Side-chain replacements in a minibinder against a MarR family regulator

The target was a bacterial transcriptional regulator of the MarR family.

Target sequence: MKYSIPTAANDPAVAAYVKLIRTAEALHAEVTRGLTAEGLTASQFSTLKVLRMRGPLPQRDIANYLLKTGANVTMVVDNLESRELVKRTRDTADRRIVTVSLTPEGERLFDLVYPPHLERIRLAMKGLDEEGCGDLTSLLSQLHTTIAEPLCVATGTEEPLVLRTAS

Starting binder, a 69-residue minibinder: MTQKERFERFDRGLREFVKDRGLSKDQIDEIRDNLFEAYYFFGDEAFYKAAKLHGFSRKEASALLKFAK

All structures here were computed rather than measured, so every effect on binding is a prediction.

The first candidate tried F41L, in the binder's second helix, and modelled binding rose. The phenylalanine had rested against target F110 and Y114. Leucine kept Y114 and traded F110 for M53, while binder Q3 settled against target M53, R54 and G55. The smaller, branched side chain may have fitted this hydrophobic patch more comfortably. This candidate became the current lead.

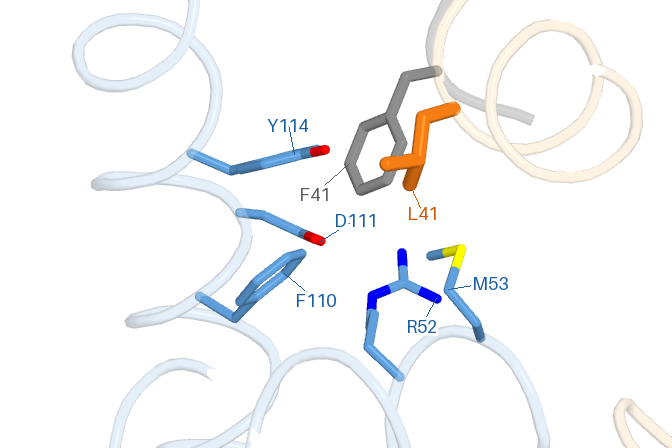
F41L near target M53, F110 and Y114, with the old side chain in gray, the new one in orange and target residues in blue. Each close-up shows one of several predicted models, with close polar atoms joined by dashes; the description keeps to bonds found in a majority of the models.

From what the model said, E16N in helix 1 together with L64I in helix 4 likely enhanced binding. Neither position touched the target steadily before or after, so the contacts did not explain the gain. Both replacements were carried forward.

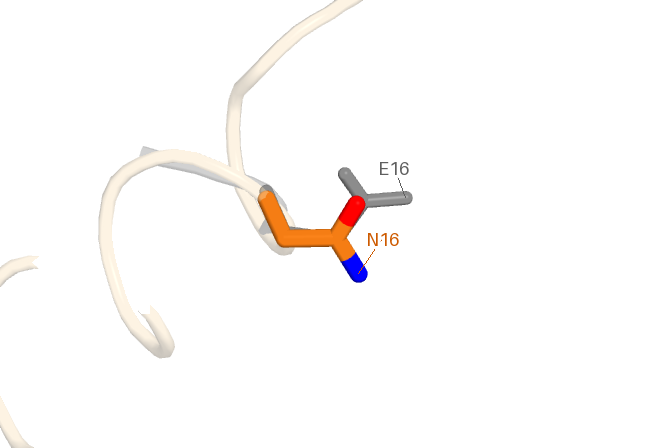
E16N, with no target residue close enough to be drawn.

The variant with R32K and D33M, both in helix 2, was predicted to perform far worse than the current lead. Binder R32 had sat near the like charge of target R54, and lysine made no steady contact. Binder D33 had formed a salt bridge with R54, whereas methionine only lay against it and target M53. Binder Q27 gained a hydrogen bond to target T145. Losing the charge pair was a plausible cost, and the lead stayed.

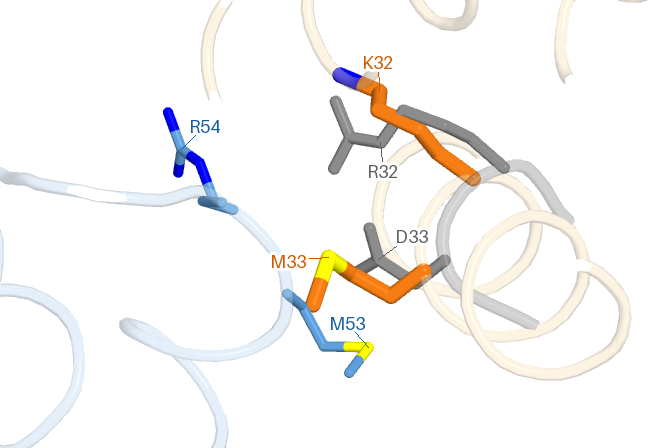
D33M and R32K beside target M53 and R54.

Per the model, R32K alone probably impaired recognition of the target. Again the close approach to target R54 vanished and binder Q27 bonded to target T145. Relieving an apparent repulsion should have helped, so the contacts left this loss unexplained. The drop was smaller than with the pair, suggesting that D33M had done harm of its own. R32 was retained.

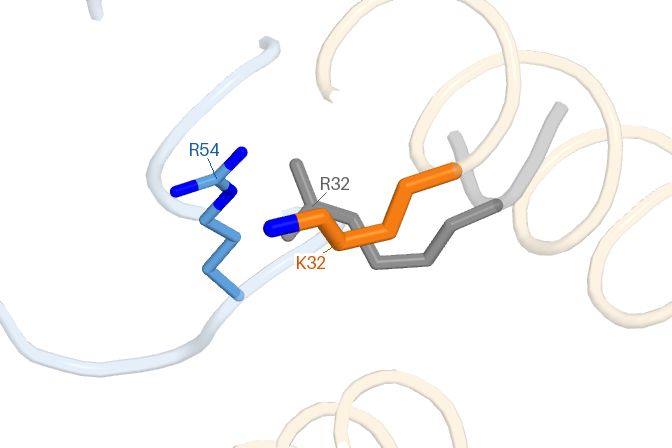
R32K beside target R54.

With R32E and E37L in helix 2, modelled binding dropped. The new E32 formed a salt bridge with target R54. Binder E37, however, had held a salt bridge to target K49 and a hydrogen bond to Y114, and leucine offered only packing against K49, F110 and Y114. The binder shifted, bringing its F7, D33 and F36 against target M53 while Q3 and L41 lost that packing. The missing polar bonds may have outweighed the new bridge. Neither replacement was kept.

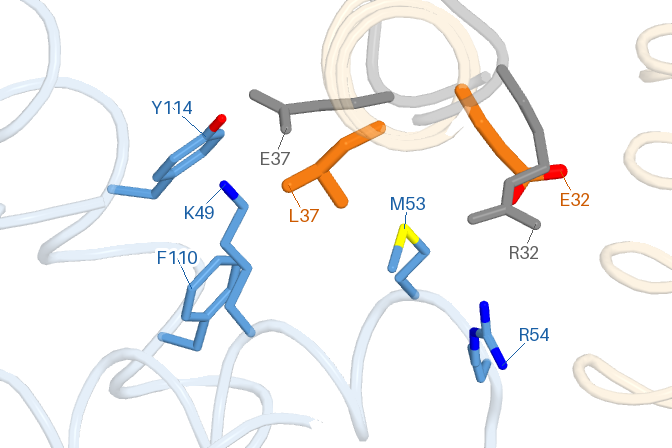
E37L and R32E with target K49, R54, F110 and Y114.

The model indicated that Y39A with F42Q, also in helix 2, likely strengthened binding. Position 39 had no steady contact in either form. Binder F42 had packed against target Y114 and L118; glutamine still met L118 and hydrogen-bonded to Y114, as an amide can with a tyrosine hydroxyl. Binder F36 also gained contact with target M53, and L41 with F110. The pair joined the lead, with the credit undivided.

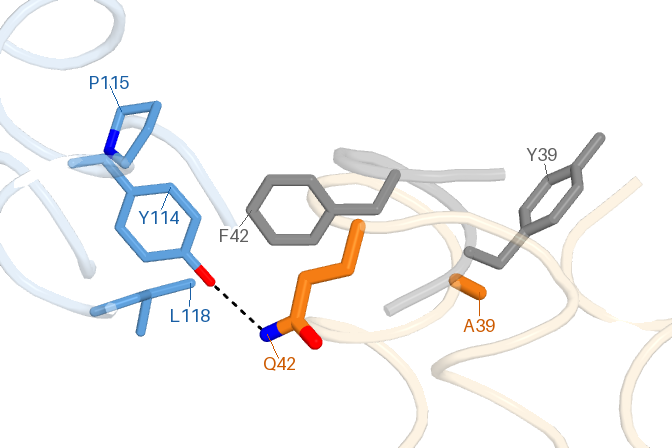
F42Q and Y39A with target Y114, P115 and L118.

Against the target, the variant with Q3Y in helix 1 and H54V in helix 3 was computed to do far worse than the current lead. Binder Q3 had hydrogen-bonded to the backbone of target M53 and nestled against M53, R54 and G55. Tyrosine kept G55 but bonded to R52 and E107 instead, and the pose moved. Binder position 54, previously without steady contact, gained packing and a backbone hydrogen bond with target L163. These new bonds apparently could not make up for the original arrangement, and both replacements were discarded.

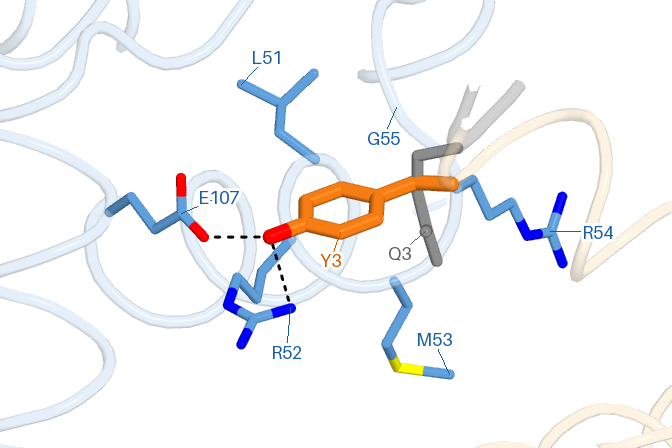
Q3Y among target R52, M53, G55 and E107.

According to the model, L41F with H54N probably weakened recognition. Binder L41 by now touched target R52, M53, F110 and Y114. Phenylalanine lost F110 in a shifted pose, and binder Q27 bonded to target T145. Binder position 54 made no steady contact either way. The result agreed with the earlier preference for leucine, although H54N could have contributed. The lead was unchanged.

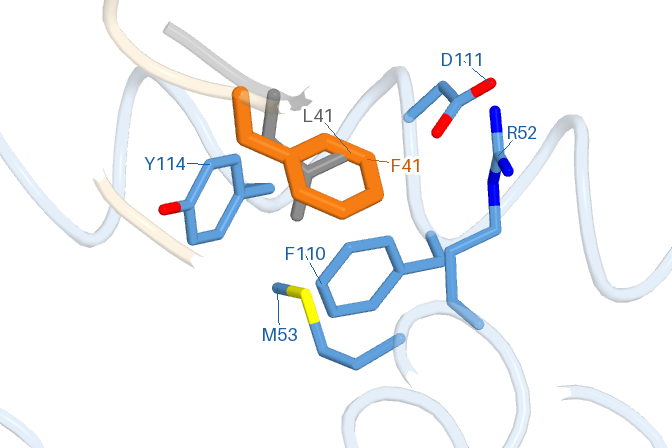
L41F with target R52, M53, F110 and Y114.

The next candidate tried S62T in helix 4, and predicted binding held about steady. The pose shifted, but neither of these small hydroxyl-bearing side chains engaged the target steadily. Serine remained.

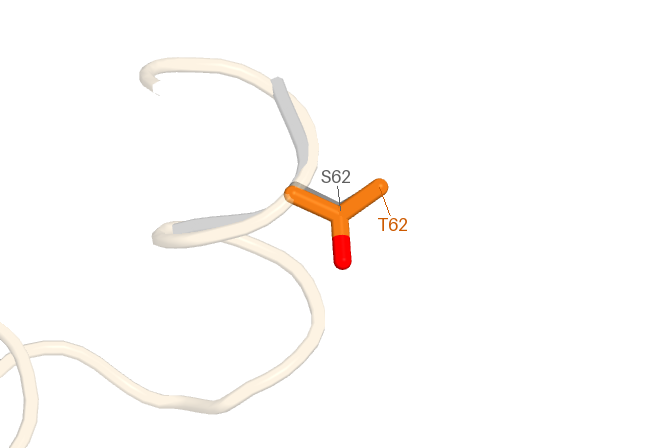
S62T, with no target residue near enough to be shown.

From what the model said, Y40L in helix 2 likely enhanced binding. The tyrosine had hydrogen-bonded to target R52 in the starting design but had no steady partner in the current lead. Leucine packed against target M53 as the binder shifted, while binder Q3 lost its contact with target R54. An aliphatic side chain beside the methionine probably buried more nonpolar surface. Y40L was carried forward.

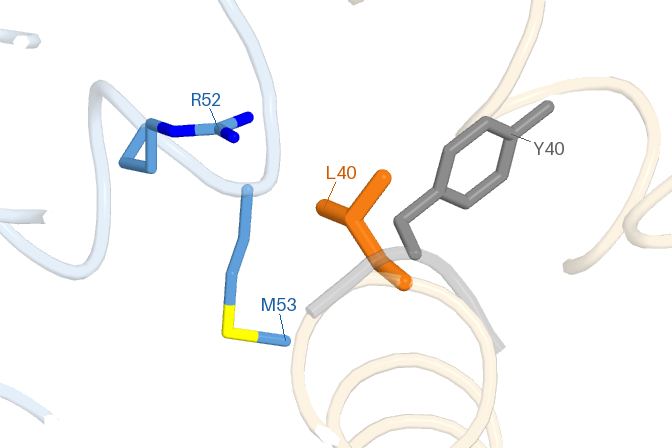
Y40L beside target R52 and M53.

The Q42F variant was predicted to perform worse than the current lead. Phenylalanine preserved the packing against target Y114 and L118 but could not make glutamine's hydrogen bond to Y114. The pose changed, and binder L41 came away from target R52 and F110. This single replacement supported glutamine's share in the earlier gain, perhaps through both its bond and the seating of its neighbor. Q42 stayed.

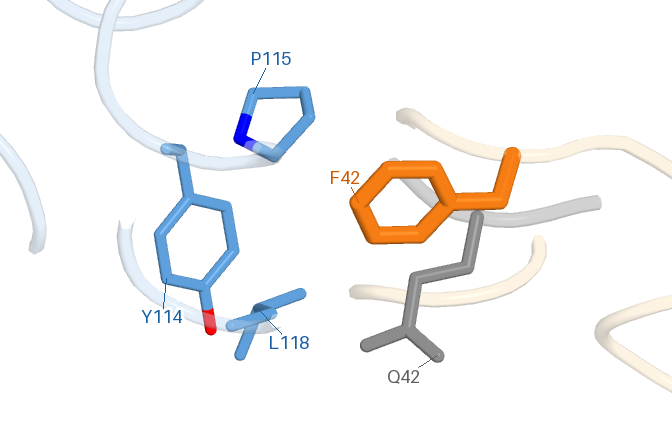
Q42F with target Y114, P115 and L118.

Per the model, Q3W probably impaired recognition severely. Glutamine's hydrogen bond to the target M53 backbone and its packing against M53 and G55 all disappeared, and in the shifted complex tryptophan only leaned on R52. Together with the tyrosine result, this suggested that the site suited a slender polar side chain better than a bulky ring. Q3 was retained.

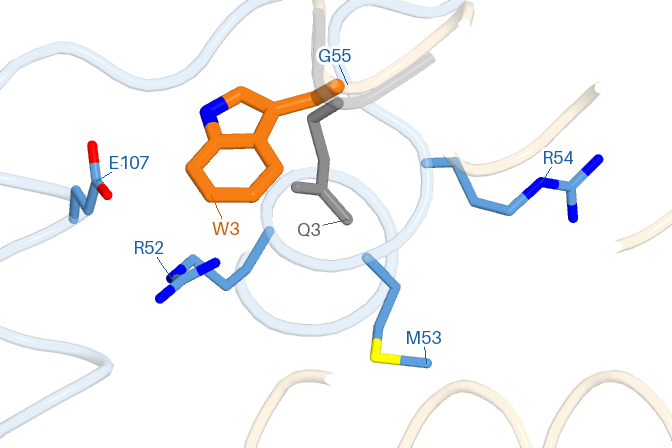
Q3W near target R52, M53 and G55.

When F7R was tried in helix 1, modelled binding fell sharply. Binder F7 had packed against target R54, an arginine being a good partner for an aromatic face. The replacement put a positive charge there instead, so lost packing and repulsion were both likely costs. The pose moved, binder R32 left R54, and Q3 gained a bond to the target R52 backbone. The lead kept F7.

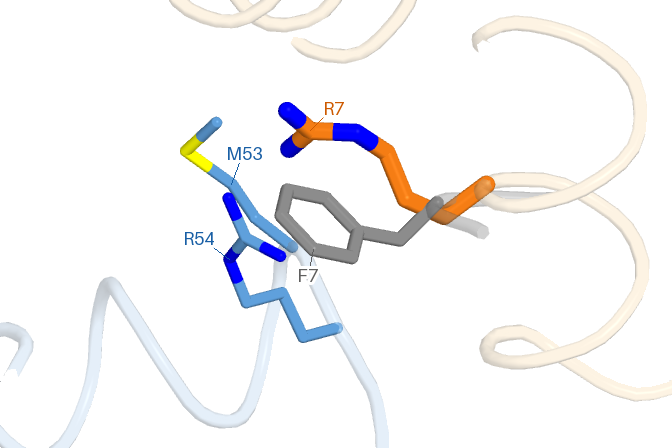
F7R beside target M53 and R54.

The model indicated that E37D with L40F likely diminished binding greatly. Aspartate kept the salt bridge to target K49, the hydrogen bond to Y114 and the contact with M53, but no longer packed against K49 or Y114. Binder position 40 moved from target M53 to R52. As the pose shifted, binder Q3 regained target R54, but L41 lost R52 and Q42 lost its bond to Y114. The shorter acid, the larger ring or both may have spoiled the fit, and neither was kept.

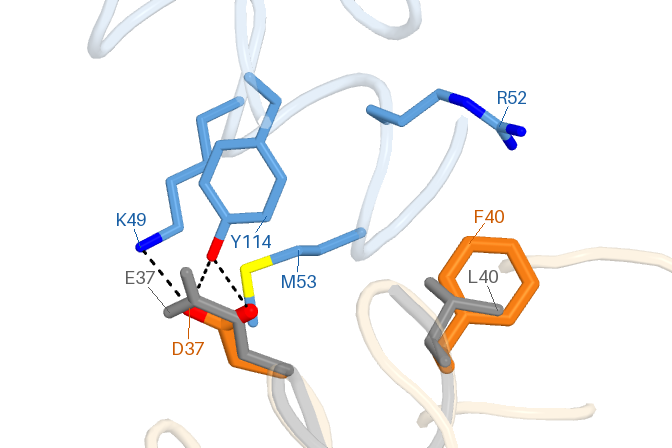
E37D and L40F with target K49, R52, M53 and Y114.

The K4R variant, in helix 1, was computed to perform about on par with the current lead. Lysine had only grazed target R54 and G55, and arginine, in a shifted pose, brushed these and P56. Exchanging positive side chains at the rim seemed to matter little, and K4 remained.

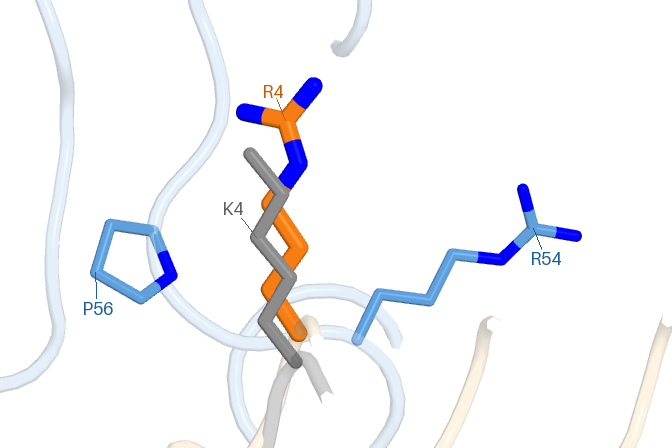
K4R near target R54 and P56.

Per the model, D33N with F36K in helix 2 probably impaired recognition severely. Binder D33 had paired with target R54, and F36 had packed against M53. The variant could not be placed on the target with confidence, so its contacts were unknown. Neutralizing the acid and putting a positive charge in place of a hydrophobic ring could each have hurt beside the target's basic residues. Both were rejected.

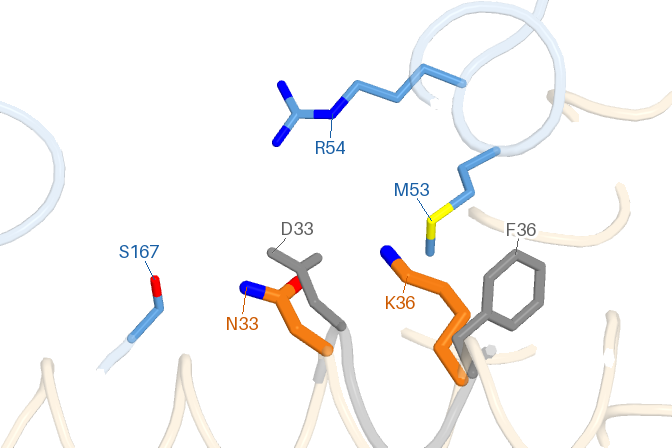
D33N and F36K with target M53 and R54.

The best design overall was the lead established by Y40L, carrying E16N, Y39A, Y40L, F41L, F42Q and L64I. Its predicted binding was far better than that of the start, and its interface was modelled with confidence.

Final sequence: MTQKERFERFDRGLRNFVKDRGLSKDQIDEIRDNLFEAALLQGDEAFYKAAKLHGFSRKEASAILKFAK

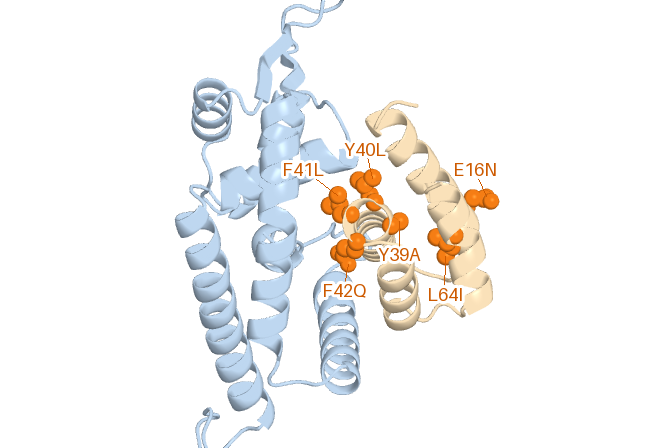
The final complex, with the target in pale blue, the binder in pale orange and side chains differing from the start as orange spheres.

The predictions favored a binder whose second helix, aided by the first, surrounded target M53 with hydrophobic side chains: phenylalanine at binder position 36 and leucines at 40 and 41, the last also reaching target R52, F110 and Y114. Around this core they favored binder E37 bridging target K49 and Y114, Q42 bonding to Y114, and Q3 bonding to the M53 backbone. Target R54 was best served by an acid at binder position 33 and an aromatic ring at 7, while arginine was preferred at 32 despite its charge.

They disfavored bulky rings at binder position 3, phenylalanine at 41 or 42, lysine at 32 and arginine at 7. Variants that removed the acid at 33, or removed or shortened the one at 37, also lost predicted binding, although each carried a second replacement.